Researcher: The target is a phage protein from Vibrio aestuarianus, and the binder is a nanobody, numbered sequentially along its chain rather than by an antibody scheme.

Target sequence: MTTKTERYLTFRDELHQCGYLRSQLKELMMYHFDTYAECAAYFGYSESSVRRWVNTNQWPIAVARLLLTKHRGFLPTTREWAEFRIDGEYLTTPYGKSIHAKELALLHIDFRRRGGSRFNFTRLHAV

Starting nanobody: EVQLVESGGGVVQPGGSLRLSCVASRIIVSLSSMAWYRQTPGNQRDWLATISLLGNLYYADSVKGRFTVSRDNAKNTVYLQMNSLRPEDTALYYCRDQYRKYWGQGTLVTVSS

This is the structural model for those sequences.
């Protein structure tokens, strides 16, 4: 069983792997919500709780993780996934194009046709 | 709301250089992956370059070695340094927050003798 301090250090490392600092949590909140009330409603807390987290920079780790997930999507918090984002039906890459989930689902067809050749991620639409 | 304002476009001779700027409001460029695109009349927008939130740089083959993307977090600004410009680089240039999918009005670059 990990201690509270060890769990917090693990989350800080997760943030750093994805390119974020704990000190940026307020900015991430403001990136996604127009008001404290909107933020509070999203997380299921009171507005006063959200104001306290912002003022003290003491965030429940579960809330901070959900905020990170809202920003980047449900992706592993590892360096290999740090450059990707899930946005609705699309996986966004750093090369200016996004891949629809339906195209990802069809990789096995392209893979078989090309004898295991690398799938061509030519853009399906501009994002 | 969110605004991305591109500037620095103009008329330049082949072989010349320009530096484009993209000033962002309401978004923080260091929390996002920022990219440059360009568009010629009748064509879709082409991706050119990305500077990721980690600071990694990505380029389309057509501009690699000639264009450099960078950012200044203190000014909330992204730059595109364009060197060795060619007539085919003539286009309307856009910056983009890859997370928000917003497009500004762009800045026009004309490369002609």

Where do they meet?

Modeller: All structures and binding changes here are a model's predictions, not measurements. On the target, the site covers the mostly helical stretch from H16 to Y31, along with H71, R72, the A82 to D87 region and P94 to G96.

In the nanobody's CDR1, L31 nestles among target Y20, Q24, E27 and L28. CDR2 surrounds target E83 with hydrogen bonds, while framework W47 lies against target Y95 and G96. CDR3 reaches target Y31, H71, R85 and D87.

Researcher: Take I27→L with Y58→H. I27 touches target Y31, while Y58 hydrogen-bonds to target E83 and lies against E83, P94 and Y95. What happens?

Modeller: The variant ranks worse than the starting design, which stays. It cannot be placed reliably on the target, so contacts offer no explanation, and either substitution could be responsible.

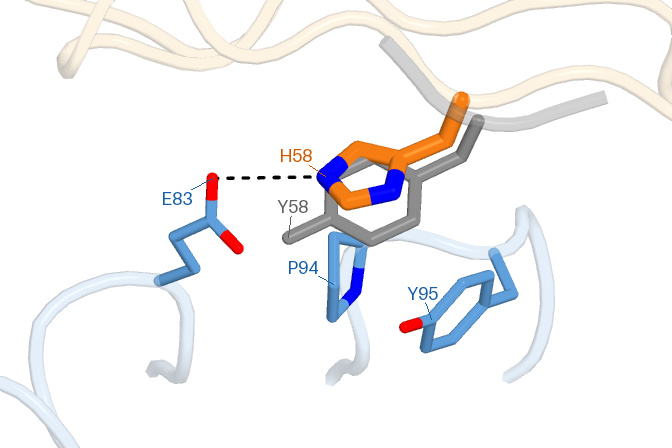
Y58→H beside target E83, P94 and Y95, with the old side chain gray, the new one orange and target residues blue. These views use one predicted model apiece and draw its polar contacts as dashes; the text goes by what most predictions agree on, which may be fewer bonds.

Researcher: What about Y58→F with L53→S, where the leucine rests on target G19 and Y20?

Modeller: This is predicted to bind better and becomes the best design so far. S53 hydrogen-bonds to target Y20 and the C18 backbone. F58 keeps the ring's contacts without the bond to target E83. Nanobody L54 gains contact with target C18, while T50 loses its packing against target P94. A small polar residue probably suits the exposed backbone near position 53, though neither substitution is isolated. Both carry forward.

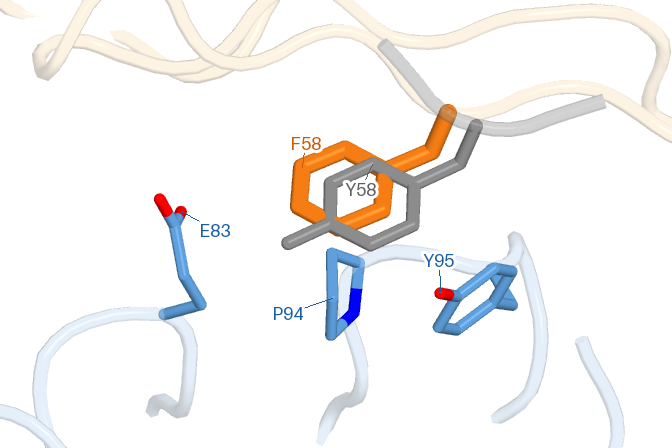
Y58→F beside target E83, P94 and Y95.

Researcher: And I28→T with L31→D? I28 touches target E27. L31 now contacts target Y20, Q24, E27, L28 and Y31, and its backbone hydrogen-bonds to target Y20 and H71.

Modeller: That ranks far worse than the best design so far, with no dependable binding arrangement. Aspartate would put a negative charge in a partly hydrophobic pocket beside target E27, a likely source of trouble.

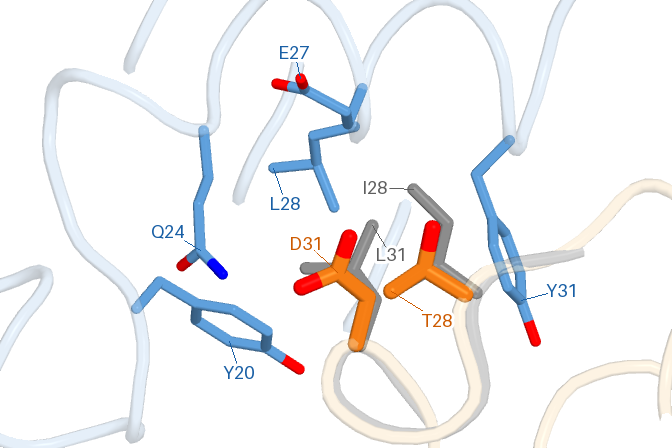
L31→D and I28→T overlaid on the earlier pose, with target Y20, Q24, E27, L28 and Y31.

Researcher: How do L54→F and D97→E fare? L54 touches target C18, G19 and E83, and D97 hydrogen-bonds to target Y31.

Modeller: Predicted binding is much weaker. F54 additionally reaches target H16, Q17 and A82, and E97 keeps the hydrogen bond, but nanobody R100 loses its bond to the target Y31 backbone. The larger side chains may disturb the fit, although the contacts do not explain so large a drop.

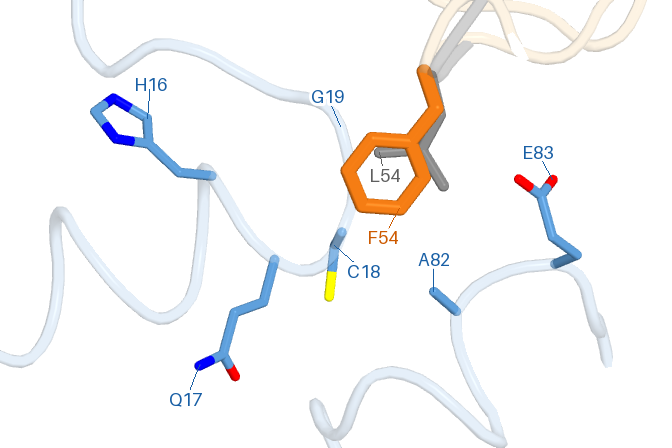
L54→F with target H16, Q17, C18, G19, A82 and E83.

Researcher: Consider S53→R with N56→D. S53 hydrogen-bonds to target C18 and Y20, and N56 to target E83.

Modeller: The pair underperforms badly in silico, and its placement is uncertain. Aspartate would replace a hydrogen-bond donor with an acid facing target E83, and arginine may crowd the serine's space.

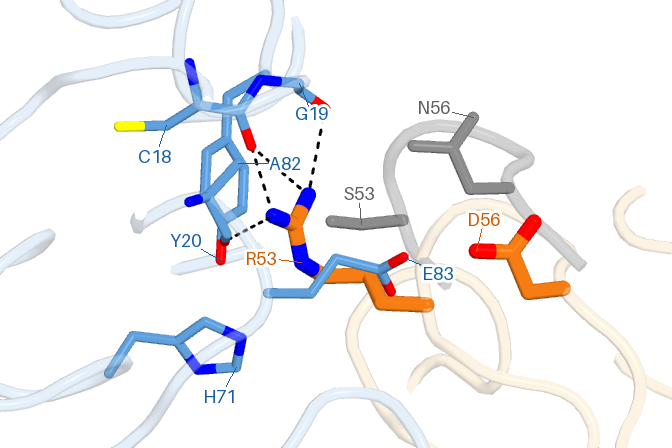
S53→R and N56→D with target C18, G19, Y20, H71, A82 and E83.

Researcher: What of N56→H with D97→V, changing the partners of target E83 and Y31, respectively?

Modeller: It is a far poorer predicted binder, without a trustworthy pose. Histidine may not reproduce asparagine's bonding geometry, and valine removes a polar group, but their effects cannot be separated.

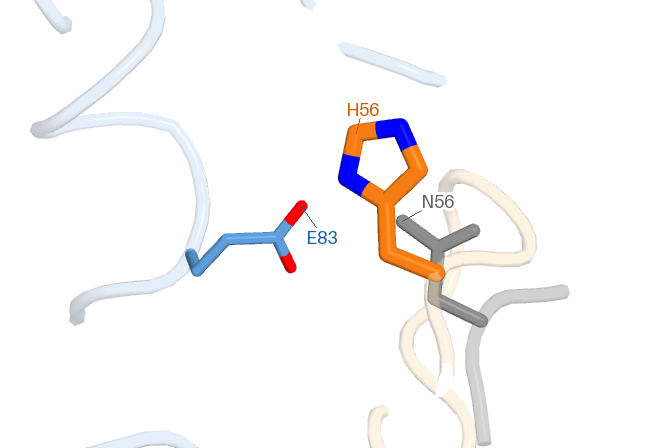
N56→H beside target E83.

Researcher: And S30→H with Y59→L? S30 only grazes target Y20 and Q24, and Y59 has no consistent contact.

Modeller: The ranking is essentially unchanged, and neither is kept. H30 brushes target Y20, Q24 and E27, while L59 still has no regular partner. Both positions seem peripheral.

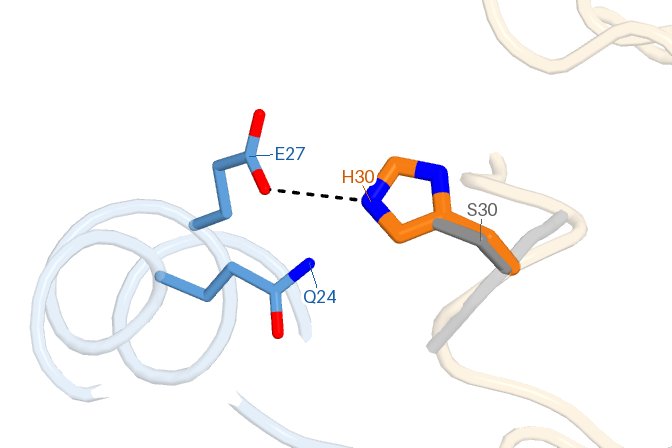
S30→H near target Q24 and E27.

Researcher: What about L31→T, in the pocket by target Y20 and L28, with Y59→N, off the interface?

Modeller: This variant ranks far worse, and its position on the target is unresolved. Since position 59 tolerates leucine, I suspect threonine is too small and polar for the pocket, though N59 could affect the nanobody's fold.

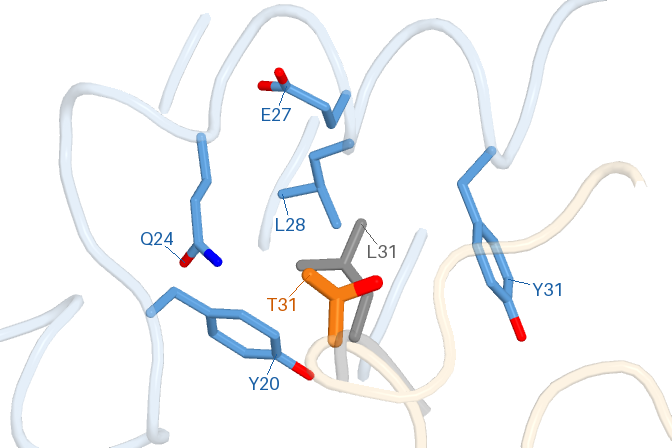
L31→T overlaid on the earlier pose, with target Y20, Q24, E27, L28 and Y31.

Researcher: Suppose that pocket gets L31→I, alongside S52→N. S52 hydrogen-bonds to target E83.

Modeller: The nanobody is predicted to bind much more weakly, and no reliable contacts emerge. Isoleucine is hydrophobic but branches closer to the backbone, so shape may matter. Alternatively, asparagine may be too long for position 52.

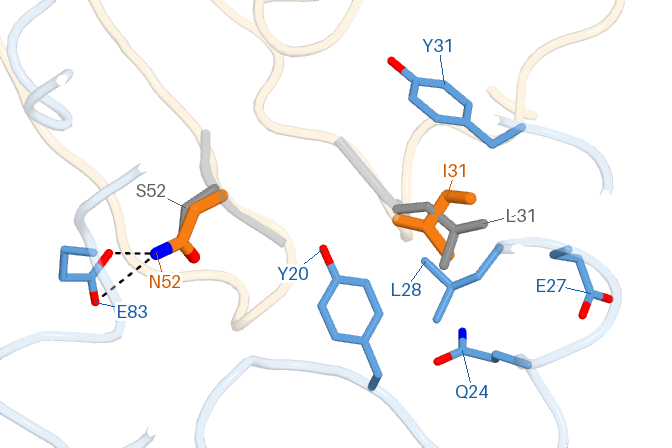
L31→I and S52→N with target Y20, Q24, E27, L28, Y31 and E83.

Researcher: How about I28→L with D97→N? I28 leans on target E27, and D97 bonds to target Y31.

Modeller: Predicted binding is about the same, so the best design so far stands. The new leucine still touches target E27, and its backbone hydrogen-bonds to target Y31, which N97 only skims. Nanobody L54 and R100 lose packing against target E83 and Y31, respectively. Gains may offset losses, and the D97 bond appears dispensable.

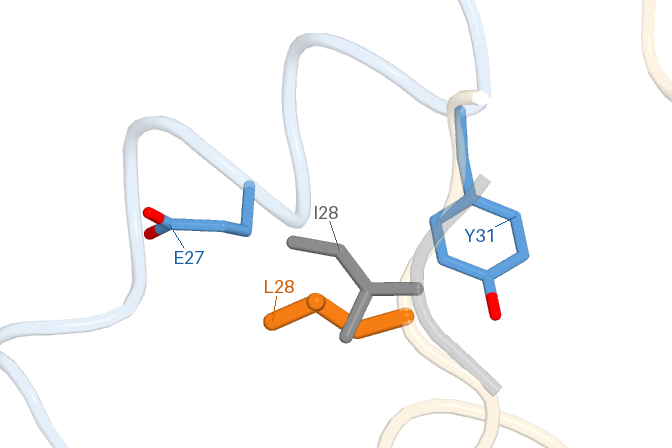
I28→L beside target E27 and Y31.

Researcher: What happens with F58→L and Y99→L? F58 lies against target E83, P94 and Y95, and Y99 against target Y31, H71 and R85.

Modeller: Together they rank far worse, leaving the docking uncertain. Leucine probably cannot replace the broad, flat face of a ring at one or both positions.

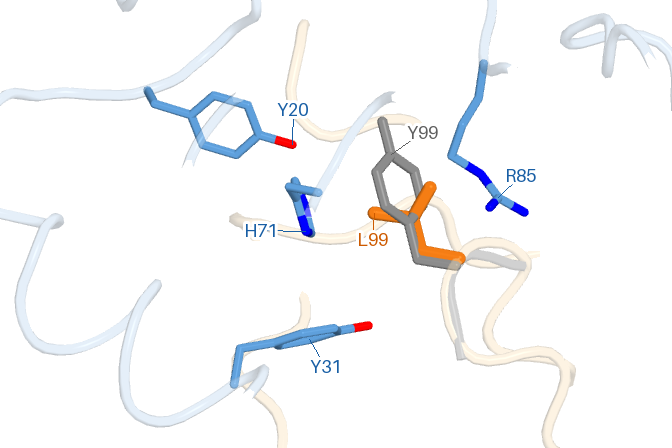
Y99→L overlaid on the earlier pose, with target Y20, Y31, H71 and R85.

Researcher: And Y99→H at that same spot, with T50→D? T50 hydrogen-bonds to the target P94 backbone.

Modeller: That is a much poorer predicted binder, with no settled placement. Charged aspartate cannot donate a hydrogen bond to proline's carbonyl, and histidine offers a smaller ring. Either could contribute.

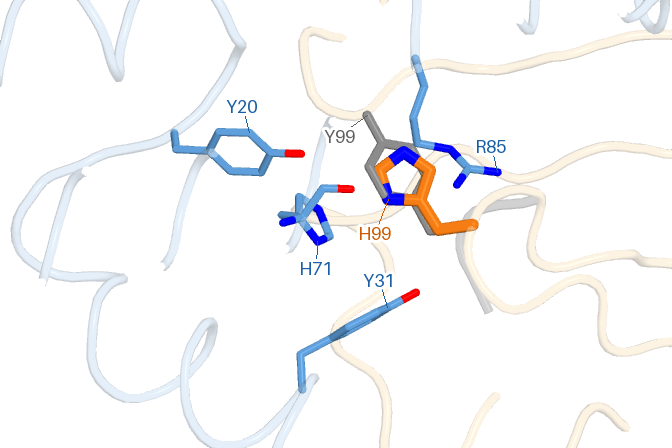
Y99→H overlaid on the earlier pose, with target Y20, Y31, H71 and R85.

Researcher: What if S52→T, at the bond to target E83, accompanies Y99→L, beside target Y31, H71 and R85?

Modeller: It underperforms by a wide margin in silico, and its contacts cannot be read reliably. A second drop with L99, now with F58 intact, suggests the tyrosine matters, although threonine's extra methyl could also interfere.

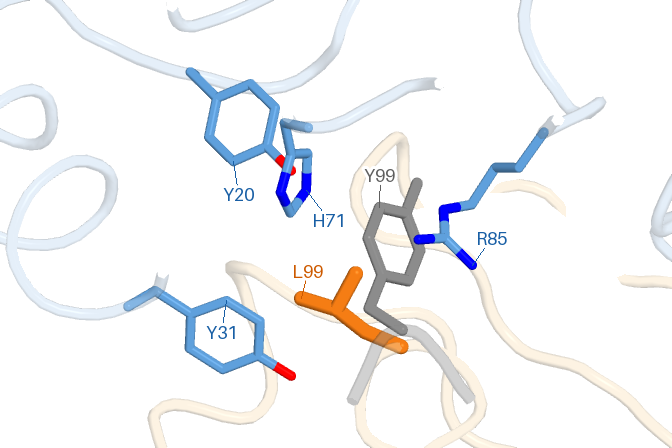
Y99→L with target Y20, Y31, H71 and R85.

Researcher: Take I28→K, next to target E27, with L31→Q, in the pocket by target Y20 and L28.

Modeller: Binding is predicted to be far worse, with no convincing arrangement. Lysine could in principle pair with target E27, but any benefit is probably outweighed by burying a polar amide in leucine's place.

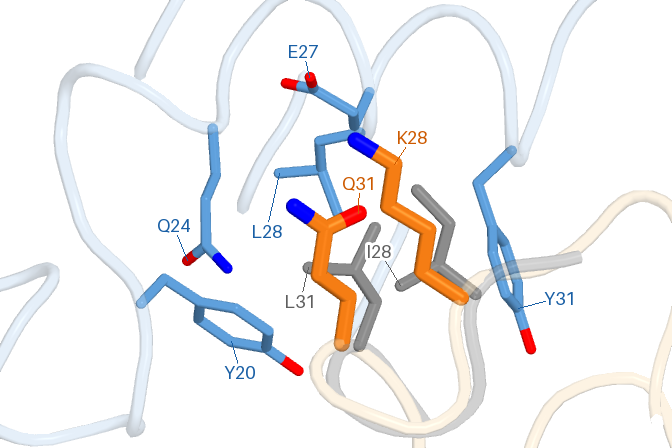
L31→Q and I28→K overlaid on the earlier pose, with target Y20, Q24, E27, L28 and Y31.

Researcher: What about I27→P with I28→S? These isoleucines touch target Y31 and E27, respectively.

Modeller: The variant is predicted to bind more tightly, and both substitutions join the best design so far. P27 retains contact with target Y31, while S28 hydrogen-bonds to target E27 through both backbone and side chain. Nanobody Y99 gains packing and a hydrogen bond with target R72, although S32 and D97 lose their bonds to target Y31. Serine plausibly suits the glutamate better, and proline may steady the loop, but the credit belongs to the pair.

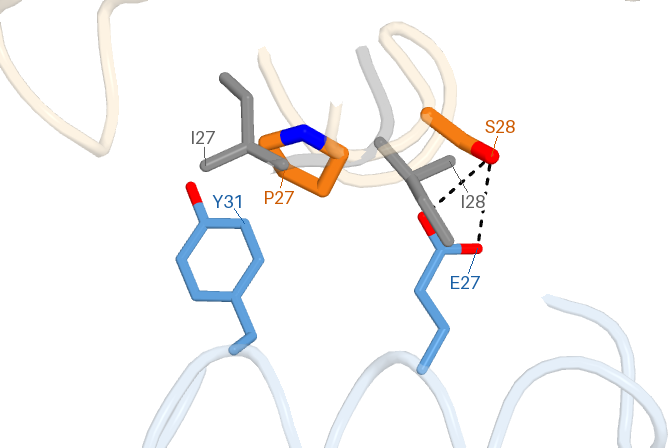
I28→S and I27→P beside target E27 and Y31.

Researcher: From there, how do S53→L and K101→W fare? S53 bonds to the target C18 backbone and touches target Y20, and K101 forms a salt bridge with target D87.

Modeller: They rank far worse, and the complex is poorly defined. The starting design docks with L53, so losing the salt bridge to a bulky tryptophan seems the likelier cause, though the reversion may add to it.

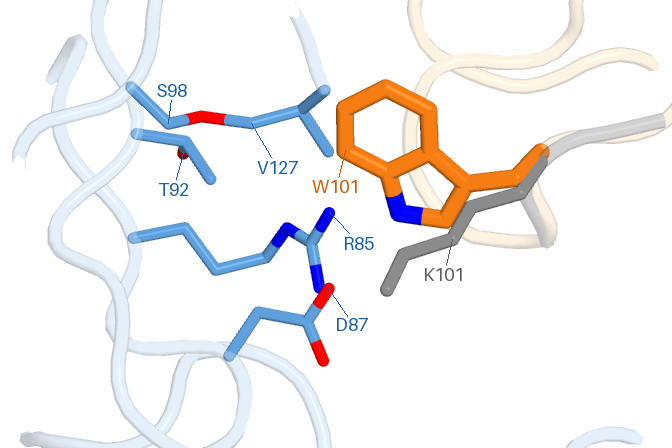
K101→W overlaid on the earlier pose, with target R85, D87, T92, S98 and V127.

Researcher: And S53→H, by target C18 and Y20, with Y99→H? Y99 now contacts target H71, R72 and R85.

Modeller: This ranks worse and is not kept. H53 preserves the bond to the target C18 backbone, touches target G19 and Y20, and hydrogen-bonds to the latter. H99 contacts target Y31, H71 and R85 but loses R72. Nanobody D97 regains its bond to target Y31, while P27 loses contact there and S28 loses its bonds to target E27. The losses at position 99 and in CDR1 probably outweigh the gains.

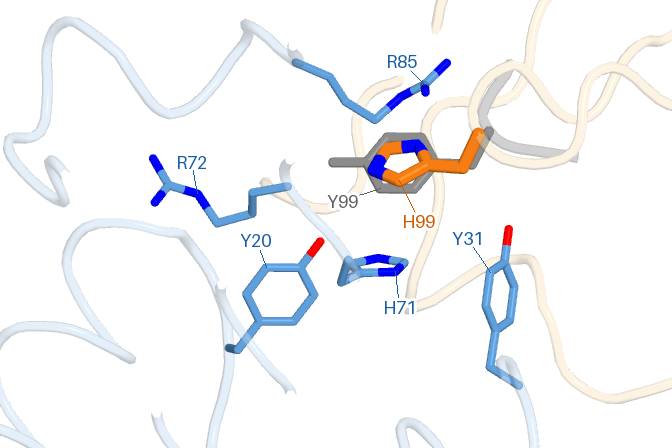
Y99→H with target Y20, Y31, H71, R72 and R85.

Researcher: What of P27→K with L31→K? P27 rests on target Y31, and L31 fills the pocket by target Y20 and L28.

Modeller: Predicted binding is far weaker, with no credible placement. Despite target E27 nearby, the pocket probably disfavors a buried charge, and removing proline may loosen the loop.

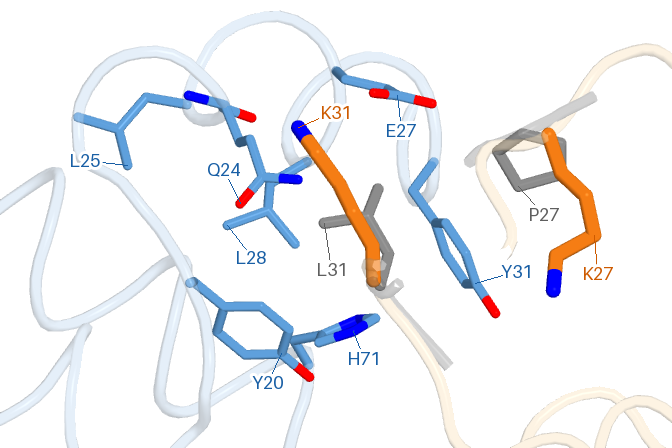
L31→K and P27→K overlaid on the earlier pose, with target Y20, Q24, L25, E27, L28, Y31 and H71.

Researcher: Which design is best overall?

Modeller: The one carrying I27→P, I28→S, L53→S and Y58→F. It ranks far better than the start, with moderate confidence in its predicted interface.

Final nanobody: EVQLVESGGGVVQPGGSLRLSCVASRPSVSLSSMAWYRQTPGNQRDWLATISSLGNLFYADSVKGRFTVSRDNAKNTVYLQMNSLRPEDTALYYCRDQYRKYWGQGTLVTVSS

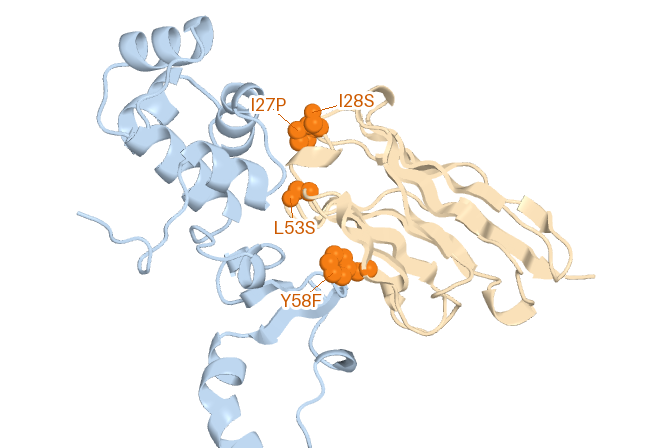
The final complex, with the target pale blue, the nanobody pale orange and side chains that differ from the start as orange spheres.

Researcher: What does this target want from a binder?

Modeller: The predictions favor hydrophobic anchors surrounded by small hydrogen-bonding residues, though paired substitutions make each preference an inference. The apparent anchors are leucine at 31, in the pocket around target Y20 and L28, tyrosine at 99 against target H71, R72 and R85, and phenylalanine at 58 against target P94 and Y95. Nanobody W47 and R100 also make contact but are never varied.

Around these, the favored nanobody has P27 against target Y31, S28 facing target E27, and S53 and T50 bonding to the target backbone at C18 and P94. Its S52 and N56 donate hydrogen bonds to target E83, and its K101 pairs with target D87. Nanobody positions 30, 59 and 97 show some latitude.

On the nanobody, the predictions argue against replacing L31, shrinking Y99, putting acids at 50 or 56, adding bulk at 52 to 54, or giving up the positive charge at 101.